User: The target is a thioredoxin domain-containing protein from Chytriomycetaceae, with this sequence: MKVQRIADPSEFEATLASTLSAAAGRVFVVVFGTEEAATGESWCPDCVTSDPLIRKAVLTVKDSVLVEVPAGDRATYRDPKNFYRNHEQLKVTAVPTLYEFGKDGKVVKKLVESEITSASLAAFVQ
The starting antibody Fv, VH then VL, each numbered sequentially along its own chain, is: VH: QVQLQQPGAELVKPGASVKVSCKASGYTFTKMLVYWVKQRPGQGLEWIGRIFPFRDTTNYNQKFKGKATLTVDKSSSTAYMQLSSLTSEDSAVYYCAILRQWYGIETFYWGQGTSVTVSS VL: DIVMTQSQKFMSTSVGDRVSVTCKASQNIGTVLAWYQQKPGQSPKALIYSASTRASGVPDRFTGSGSGTDFTLTISNVQSEDLAEYFCQQWSKPSLTFGAGTKLELK

A model of the two together, with the target as the first chain:
Amino acid sequence: MKVQRIADPSEFEATLASTLSAAAGRVFVVVFGTEEAATGESWCPDCVTSDPLIRKAVLTVKDSVLVEVPAGDRATYRDPKNFYRNHEQLKVTAVPTLYEFGKDGKVVKKLVESEITSASLAAFVQ
Amino acid sequence: QVQLQQPGAELVKPGASVKVSCKASGYTFTKMLVYWVKQRPGQGLEWIGRIFPFRDTTNYNQKFKGKATLTVDKSSSTAYMQLSSLTSEDSAVYYCAILRQWYGIETFYWGQGTSVTVSS
Amino acid sequence: DIVMTQSQKFMSTSVGDRVSVTCKASQNIGTVLAWYQQKPGQSPKALIYSASTRASGVPDRFTGSGSGTDFTLTISNVQSEDLAEYFCQQWSKPSLTFGAGTKLELK
């Protein structure tokens, strides 16, 4: 599993496009609440509890890429003008959200927040 | 339904310690942050600290470091706050609260509060 | 810490009036703000979360507005049961901070 991080929204499109072009296997994108400096953990508890499950599942996929997308601190993420909330393909409504992207740059499928379980992840990476 | 059960009152002597419980039900205890808040009569609310039961990660208001200790018992779904070296300044109502996230909405659910009275 | 300022400690009103309680954050908190009602001897009751979303069972006469640093709770057609203390709370950072409260009283 290769990990690619896209921390700056202004770089999202170009970096995702280059990642999709270079990837030998399937590309997964996780959008999550940004880590807090005080704890080193996402401000989002669901993001913290889901992270090890997501990594374990994507690790089972040969030549996979996991793209990590911090959506901002709590205030930035909850602003209605947040880039990822308004992004045409992502249209984030909750964090964490796990997507699979096709080579055409379109979302194939997603799991939102509480939908992310060991069982749903096993099906998702099949 | 989310419920947080706290004892109604604790009467304690100066210099002693008290351990306030917060028994949780109606949700998965390890998935939500537990916050503790102090309210003195006629005064505002003051955050003490929080604990994430998932990894027992704590974060304290600097003012309460050394005064408050936050712990959890996962087997009983109970959070605890211990207050040490009690003085009259510690007489207050103490709330536990949880932050629940559901489809991008965050809300706090509050316990009924525990009135701690430090009597000399 | 993010300082939450409620400039009015007391507001006098009459039944049927419209009142507005204000809250100002010392920095941008987006919409990470809740409004609470508290009556003596009771725990805080959530009225509004995410700055403008009414909590379940809260009457339509309670509305929240604002984002960033300036927030308002509006109570239209004040009822006698609305005589309480109202305070704002933010949680955009790990430290919670609260407004000092605004007490709504009868004229």
């Amino acid at each position: 599993m290769k990990v690619q991080r896209i921390a700056d929204p202004s770089e999202f499109e170009a970096t995702l496009a280059s990642t999709l072009s270079a990837a030998a296997g399937r590309v997964f994108v996780v959008v999550f609440g940004t880590e807090e400096a005080a704890t080193g953990e996402s401000w989002c508890p669901d993001c913290v509890t889901s992270d090890p499950l997501i990594r374990k599942a994507v690790l089972t996929v040969k030549d996979s890429v996991l793209v990590e997308v911090p959506a901002g601190d709590r205030a930035t993420y909850r602003d209605p003008k947040n880039f990822y909330r308004n992004h045409e393909q992502l249209k984030v409504t909750a964090v964490p959200t796990l997507y699979e992207f096709g080579k055409d740059g379109k979302v194939v499928k997603k799991l939102v927040e509480s939908e992310i379980t060991s069982a749903s992840l096993a099906a998702f990476v099949q | 339904q989310v419920q947080l059960q706290q004892p109604g009152a604790e009467l304690v002597k100066p210099g002693a310690s008290v351990k306030v419980s917060c028994k949780a039900s109606g949700y998965t205890f390890t998935k939500m942050l537990v916050y503790w808040v102090k309210q003195r009569p006629g005064q505002g609310l003051e955050w003490i600290g929080r604990i994430f039961p998932f990894r027992d990660t704590t974060n304290y208001n600097q003012k309460f470091k050394g005064k408050a200790t936050l712990t959890v018992d996962k087997s009983s779904s109970t959070a605890y706050m211990q207050l040490s070296s009690l003085t009259s300044e510690d007489s207050a109502v103490y709330y536990c609260a949880i932050l629940r996230q559901w489809y991008g909405i965050e809300t706090f659910y509050w316990g009924q509060g525990t009135s701690v009275t430090v009597s000399s | 810490d993010i300082v939450m300022t409620q400039s009015q400690k007391f507001m006098s009103t009459s039944v049927g009036d419209r009142v507005s309680v204000t809250c100002k954050a010392s920095q941008n908190i987006g919409t990470v703000l809740a409004w609470y009602q508290q009556k003596p001897g009771q725990s805080p009751k959530a009225l509004i979360y995410s700055a403008s979303t009414r909590a379940s069972g809260v009457p339509d006469r309670f509305t929240g507005s604002g984002s960033g640093t300036d927030f308002t709770l509006t109570i239209s057609n004040v009822q006698s049961e609305d005589l309480a203390e109202y305070f704002c709370q933010q949680w955009s950072k790990p430290s919670l901070t609260f407004g000092a409260g605004t007490k709504l009283e009868l004229k």
Every structure and every binding outcome discussed here is computed, not measured. The first design pairs two VL mutations, V32A in CDR-L1 and K93H in CDR-L3. What do they do?

Model: Together they are predicted to weaken binding by a large margin, so the parent sequence stays as it is. In the parent, VL V32 packs against target R74 and R78, while VL K93 forms a salt bridge with target D73. The variant has no reliable predicted pose, so its contacts can't be compared. A likely reason is that alanine offers less hydrophobic surface and histidine a weaker positive charge, but the pair doesn't show which change matters more.

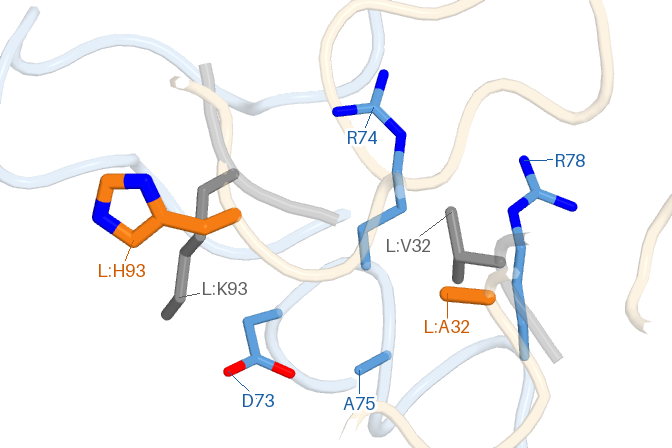
VL V32A and K93H laid onto the earlier design's pose, with old side chains gray, new ones orange and target residues D73, R74, A75 and R78 blue. The close-ups each come from a single predicted structure, whose polar contacts are dashed; the description keeps to bonds found in a majority of the models.

User: Now a single mutation in CDR-L3, VL P94I. How does it compare?

Model: P94I outperforms the parent sequence in silico and is carried forward. Proline and isoleucine both pack on target E36, so the contact is kept rather than created. Isoleucine's larger hydrophobic side chain may cover that spot better. Elsewhere, VH R55 now also packs on target E41.

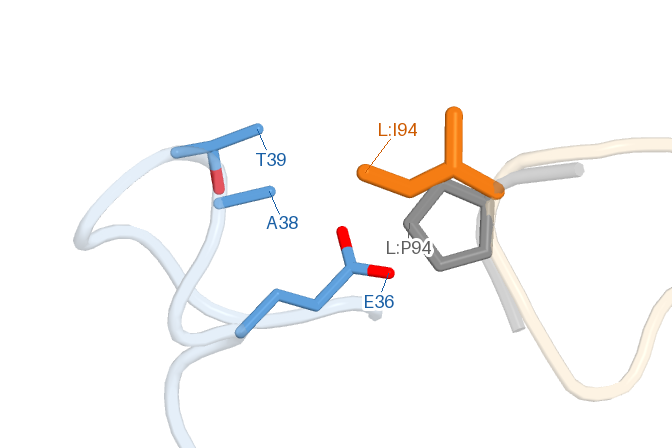
VL P94I beside target residues E36, A38 and T39.

User: With I94 in the parent, the next design combines VH K31R in CDR-H1 with VH Q101W in CDR-H3.

Model: It is predicted to bind far more weakly, and neither mutation is kept. The contacts look mixed. K31 makes only slight contact with the target, whereas R31 gains a salt bridge with D46 and a hydrogen bond to T49. Q101 also touches its surroundings lightly, and W101 packs on target R78. Meanwhile, the backbone hydrogen bond from VH Y103 to target E113 disappears. Tryptophan's bulk may disturb CDR-H3, though the two mutations aren't separated here.

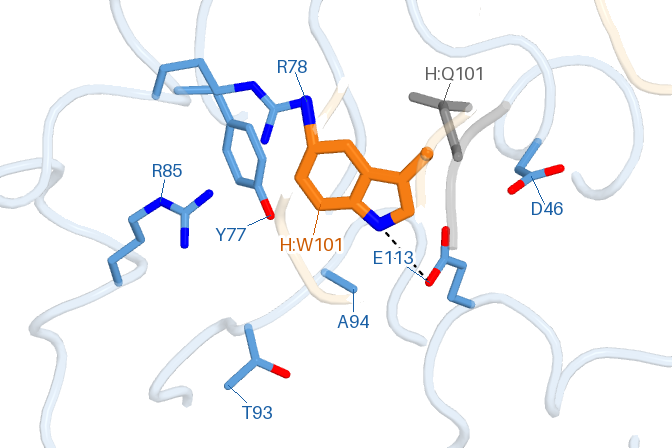
VH Q101W with target residues D46, Y77, R78, R85, T93, A94 and E113.

User: What about VH F54Y in CDR-H2?

Model: Binding is predicted to be about the same, so F54 remains in the parent sequence. Either residue packs on target V48 and T49. Both side chains are aromatic, and the added hydroxyl appears to neither help nor hurt.

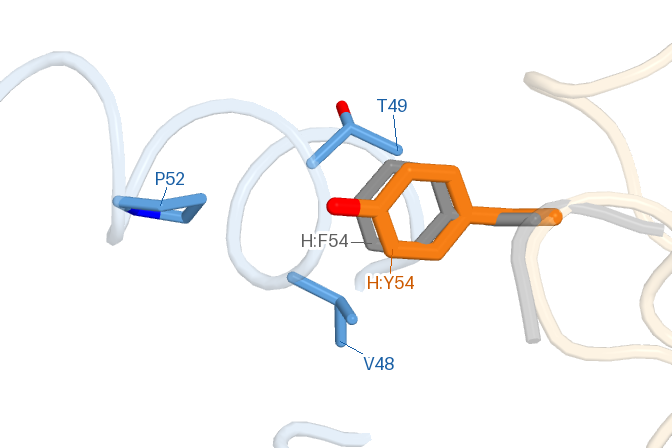
VH F54Y against target residues V48, T49 and P52.

User: The next pair is VH I105E in CDR-H3 and VL T31P in CDR-L1.

Model: This pair is predicted to strengthen binding, and both mutations join the parent sequence. VH residue 105 grazes target R78 before and after the change. VL T31 also touches R78 only lightly, while P31 packs on R78 and D79. Glutamate's negative charge plausibly suits the positive R78, but this design can't divide the credit between the two mutations.

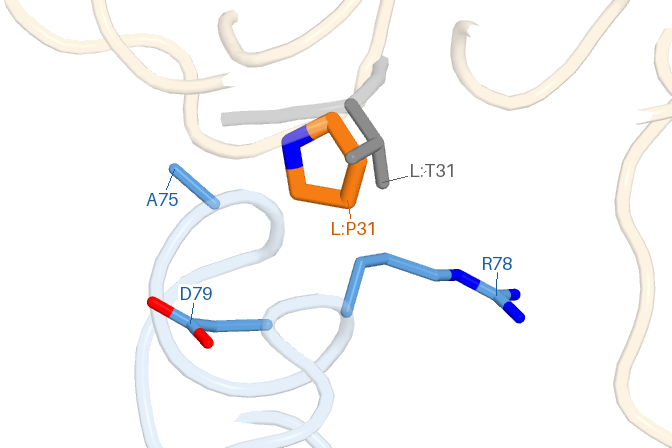
VL T31P near target residues A75, R78 and D79.

User: On that new parent, how do VH E106D in CDR-H3 and VL S92A in CDR-L3 fare together?

Model: They underperform the parent in silico, and neither is adopted. E106 forms salt bridges with target R74 and R78 and packs on R78; D106 keeps only the salt bridge with R78. The backbone hydrogen bond from VH G104 to R78 is also lost, although VH Y103 gains packing on target V112. VL residue 92 makes slight contact either way. Aspartate's shorter side chain may explain the lost reach to R74, but E106D needs testing alone.

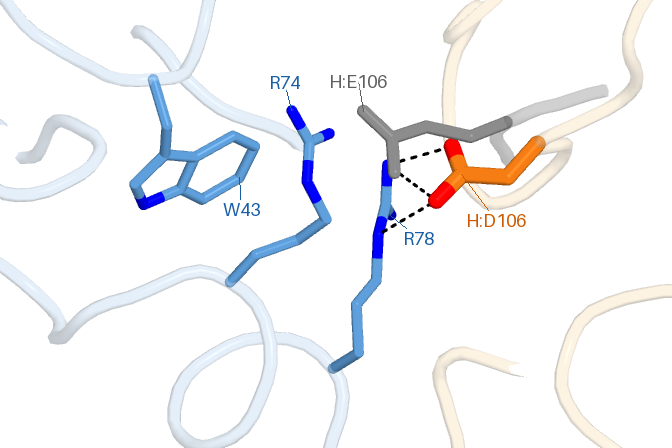
VH E106D with target residues W43, R74 and R78.

User: Then take VH E106D by itself, with VL S92 left in place.

Model: The single mutation is still predicted to weaken binding, so E106 stays. D106 packs on target R78 and keeps its salt bridge there, but the one with R74 is gone, as is the G104 backbone hydrogen bond to R78. This isolates the cost of E106D: the charge is unchanged, so the shorter side chain is the likely problem.

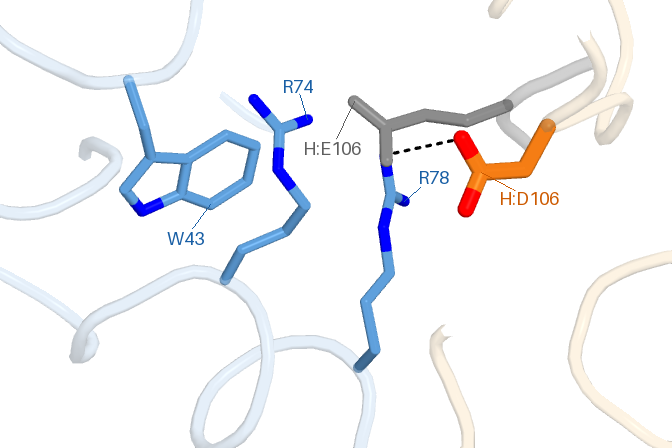
VH E106D alone, shown with target residues W43, R74 and R78.

User: VH F54Y was first tried before I105E and T31P were in the parent. What happens on the current one?

Model: Once more there is no clear predicted difference, and the parent sequence keeps F54. Phenylalanine and tyrosine both pack on target V48 and T49. The repeat suggests that this hydrophobic patch accepts either aromatic ring.

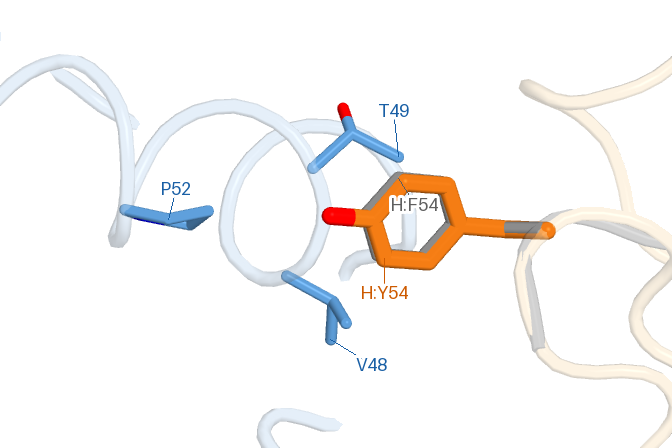
VH F54Y in the updated parent, with target residues V48, T49 and P52.

User: Suppose F54Y is joined by a second CDR-H2 mutation, giving VH F54Y + R55K.

Model: The predicted binding holds level, and neither mutation is carried forward. Y54 retains the packing on target V48 and T49. At position 55, arginine and lysine both pack on target E41 and form a salt bridge with it. A positive charge seems to be what matters opposite this acidic residue.

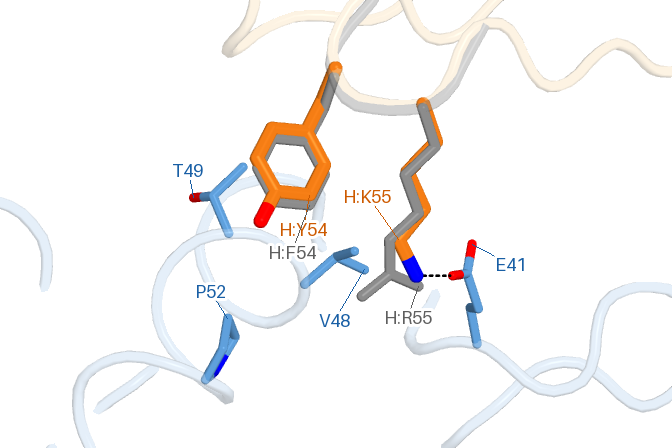
VH F54Y and R55K with target residues E41, V48, T49 and P52.

User: Next, proline goes into both chains: VH F52P in CDR-H2 and VL V32P in CDR-L1.

Model: The design is predicted to lose a great deal of binding, and the parent sequence stands. There, VH F52 packs on target P45, V48 and T49, and VL V32 packs on R74 and R78. No dependable pose emerges for the variant. Proline restricts the backbone and lacks phenylalanine's aromatic surface, either of which could contribute, but the two positions can't be judged separately.

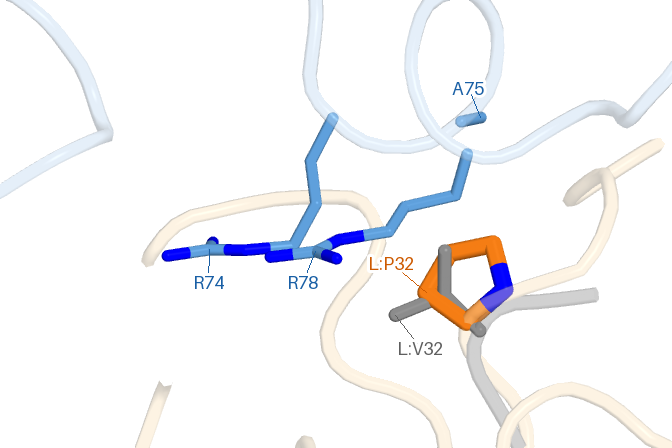
VL V32P laid onto the earlier design's pose, with target residues R74, A75 and R78.

User: Two CDR-H3 mutations follow, VH G104T + E106W.

Model: This design falls far below the parent sequence in silico, so both are dropped. T104 keeps the backbone hydrogen bond to target R78. W106 packs on target W43, Y77 and R78, but E106's salt bridges with R74 and R78 vanish. VH R50 now sits near the like-charged R74. New contacts from VH R55 to V48 and from VL S50 to R78 don't rescue the prediction. Losing a negative charge beside two arginines is a plausible cause, with G104T's share unknown.

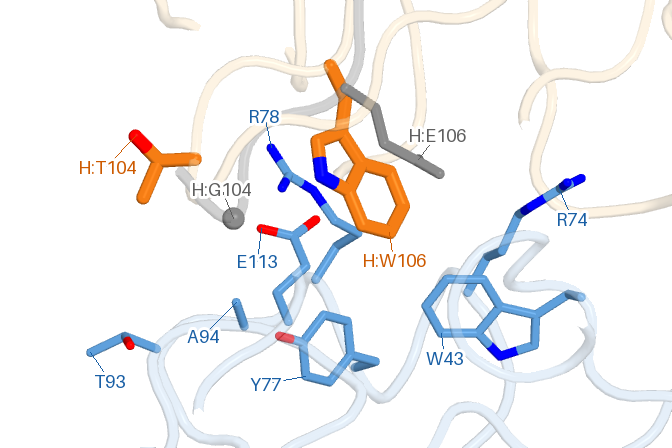
VH G104T and E106W with target residues W43, R74, Y77, R78, T93, A94 and E113.

User: What if VH Y103K in CDR-H3 is combined with VL P31T, which restores the starting threonine?

Model: The combination is predicted to bind more strongly, so K103 and T31 enter the parent sequence. Y103 makes slight contact with target E113, whereas K103 forms a backbone hydrogen bond to it. VH E105 gains a salt bridge with R78. In exchange, P31's packing on R78 and D79 is lost, along with VH R55's packing on E41 and VL V32's packing on R78. The better-placed polar contacts may outweigh those losses, but the credit remains shared.

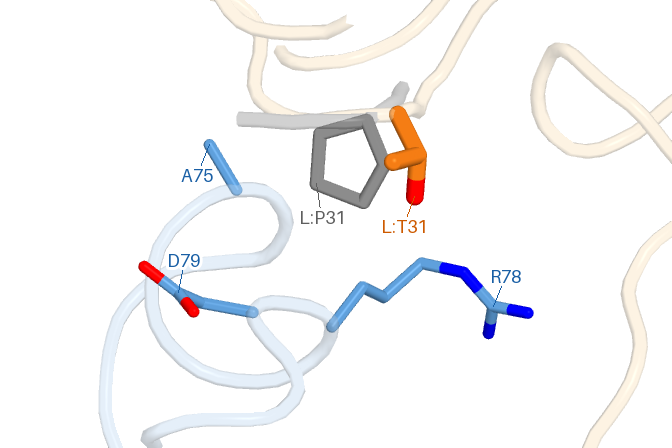
VL P31T near target residues A75, R78 and D79.

User: And VH W102H, also in CDR-H3?

Model: It is predicted to make no real difference, leaving W102 in the parent sequence. Tryptophan and histidine alike only brush target E113. VH R55 regains packing on E41, without a visible benefit. With so little contact at position 102, its side chain probably matters little to the interface.

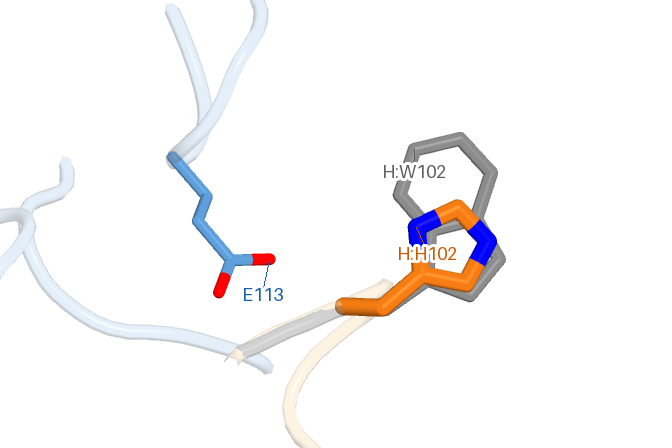
VH W102H beside target residue E113.

User: Now VH T30L in CDR-H1 plus VL S92A in CDR-L3.

Model: Predicted binding is essentially unchanged, and neither mutation is retained. VH residue 30 lightly touches target T49, and VL residue 92 stays at the edge of R74, with A92 also reaching A75. Elsewhere, VH K31 gains a salt bridge with D46 and R55 packs on E41 and V48, while F52 loses its packing on T49. The contacts don't explain why these shifts leave the result level.

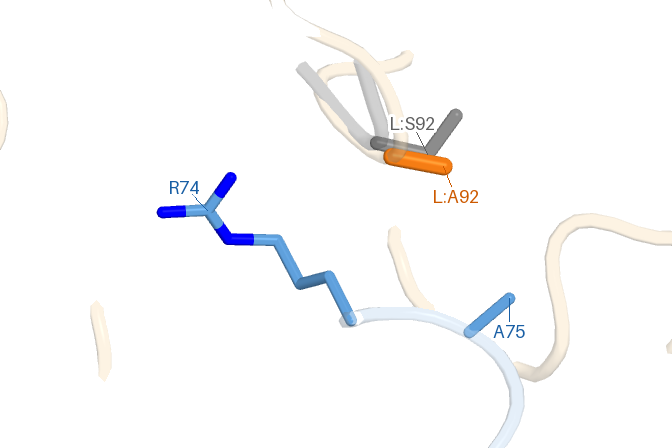
VL S92A with target residues R74 and A75.

User: How does VH W102H + E106D do on this parent?

Model: It is predicted to weaken binding, so the parent sequence is unchanged. H102 still only grazes target E113. E106 packs on and forms a salt bridge with R74, but D106 pairs with R78 instead. VH Q101 also loses its packing on P45 and D46 and its side-chain hydrogen bond to the D46 backbone, while VL V32 gains packing on R78. Since W102H alone was neutral, the shorter aspartate is the likelier cause.

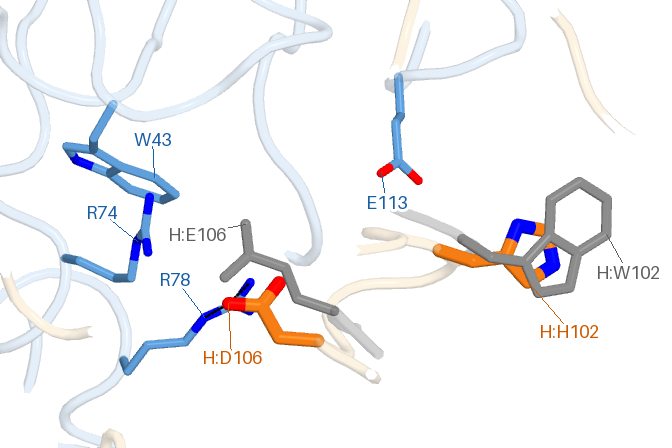
VH W102H and E106D with target residues W43, R74, R78 and E113.

User: The next design changes VH F54Q in CDR-H2 and VL T31D in CDR-L1.

Model: A steep loss of binding is predicted, and both mutations are rejected. In the parent, F54 packs on target V48 and T49, and T31 slightly touches R78. The variant yields no trustworthy pose to compare. Glutamine is polar and lacks the aromatic ring, which may suit the V48 patch poorly, but T31D could also contribute.

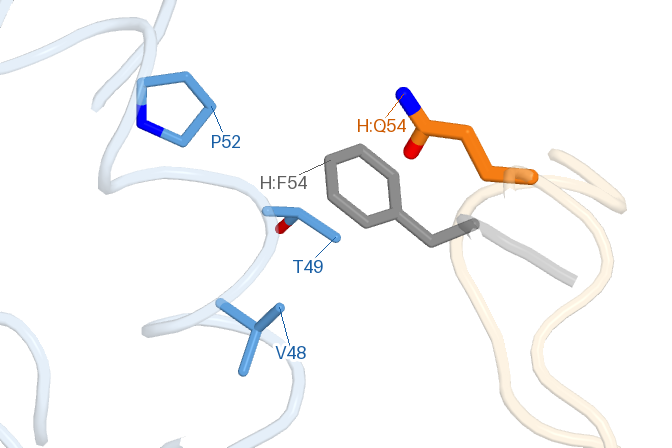
VH F54Q laid onto the earlier design's pose, with target residues V48, T49 and P52.

User: And VH F54M + Q101R, spanning CDR-H2 and CDR-H3?

Model: This one, too, is far weaker by prediction, and the parent sequence remains. F54 packs on V48 and T49; Q101 packs on P45 and D46, and its side chain hydrogen-bonds to the D46 backbone. Again, the variant's pose is too uncertain to read. Methionine is hydrophobic but not aromatic, and arginine is larger than glutamine and charged. Either change could be at fault.

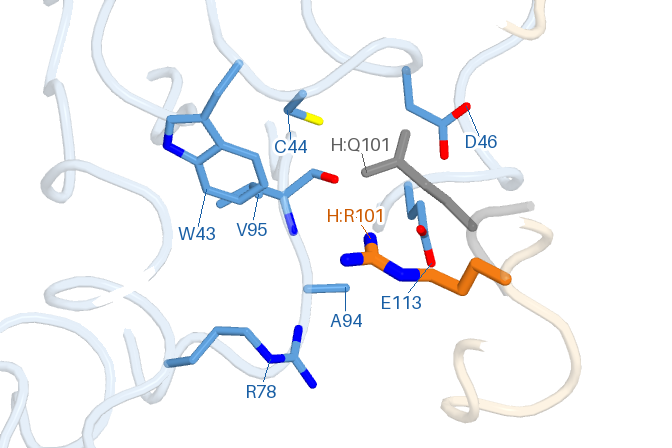
VH Q101R laid onto the earlier design's pose, with target residues W43, C44, D46, R78, A94, V95 and E113.

User: Which design finishes best, and what does this target want from a binder?

Model: The best is the parent sequence that emerged from Y103K + P31T. It differs from the start by VH Y103K, VH I105E and VL P94I, and is predicted to bind far more strongly.
Final VH and VL: VH: QVQLQQPGAELVKPGASVKVSCKASGYTFTKMLVYWVKQRPGQGLEWIGRIFPFRDTTNYNQKFKGKATLTVDKSSSTAYMQLSSLTSEDSAVYYCAILRQWKGEETFYWGQGTSVTVSS VL: DIVMTQSQKFMSTSVGDRVSVTCKASQNIGTVLAWYQQKPGQSPKALIYSASTRASGVPDRFTGSGSGTDFTLTISNVQSEDLAEYFCQQWSKISLTFGAGTKLELK

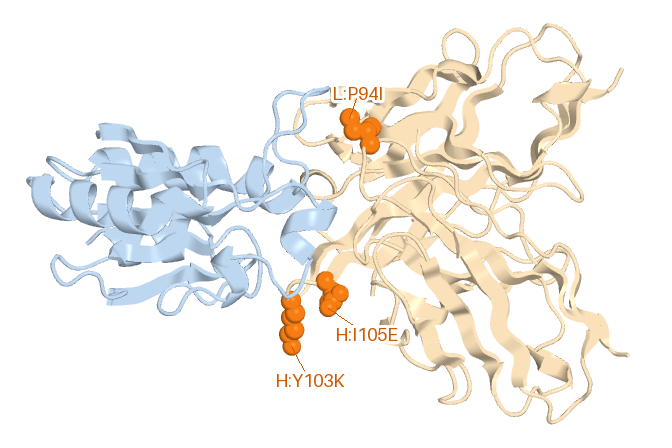
The whole final complex, with the target pale blue, the binder pale orange and the side chains that differ from the start shown as orange spheres.

User: What should a designer take from it?

Model: The predictions favor matching charge around a hydrophobic core. In VH, L33, F52 and F54 cover target P45, V48 and T49. Position 54 accepts phenylalanine or tyrosine, while glutamine and methionine appeared only in failing pairs. Proline at 52 is also best avoided, though it was tested only alongside VL V32P.

Target R74 and R78 favor acidic partners. VH E106 is the clearest case: aspartate is worse even alone, and tryptophan fails alongside G104T. E105 pairs with R78 in the final model, although its benefit was never isolated. Target E36, E41 and D73 call for positive charge, supplied by VH R50, VH R55 and VL K93. Lysine can replace R55, at least alongside F54Y.

VH Q101 is worth keeping, since tryptophan and arginine there both came in failing pairs. K103 and G104 contribute backbone hydrogen bonds, so the shape of CDR-H3 matters as well as its side chains. In VL, I94 is the one improvement isolated by a single mutation. V32 and W91 pack near R74; alanine and proline at 32 appeared only in failing pairs, and W91 was never varied. Edge positions such as VH W102 and VL S92 look more forgiving.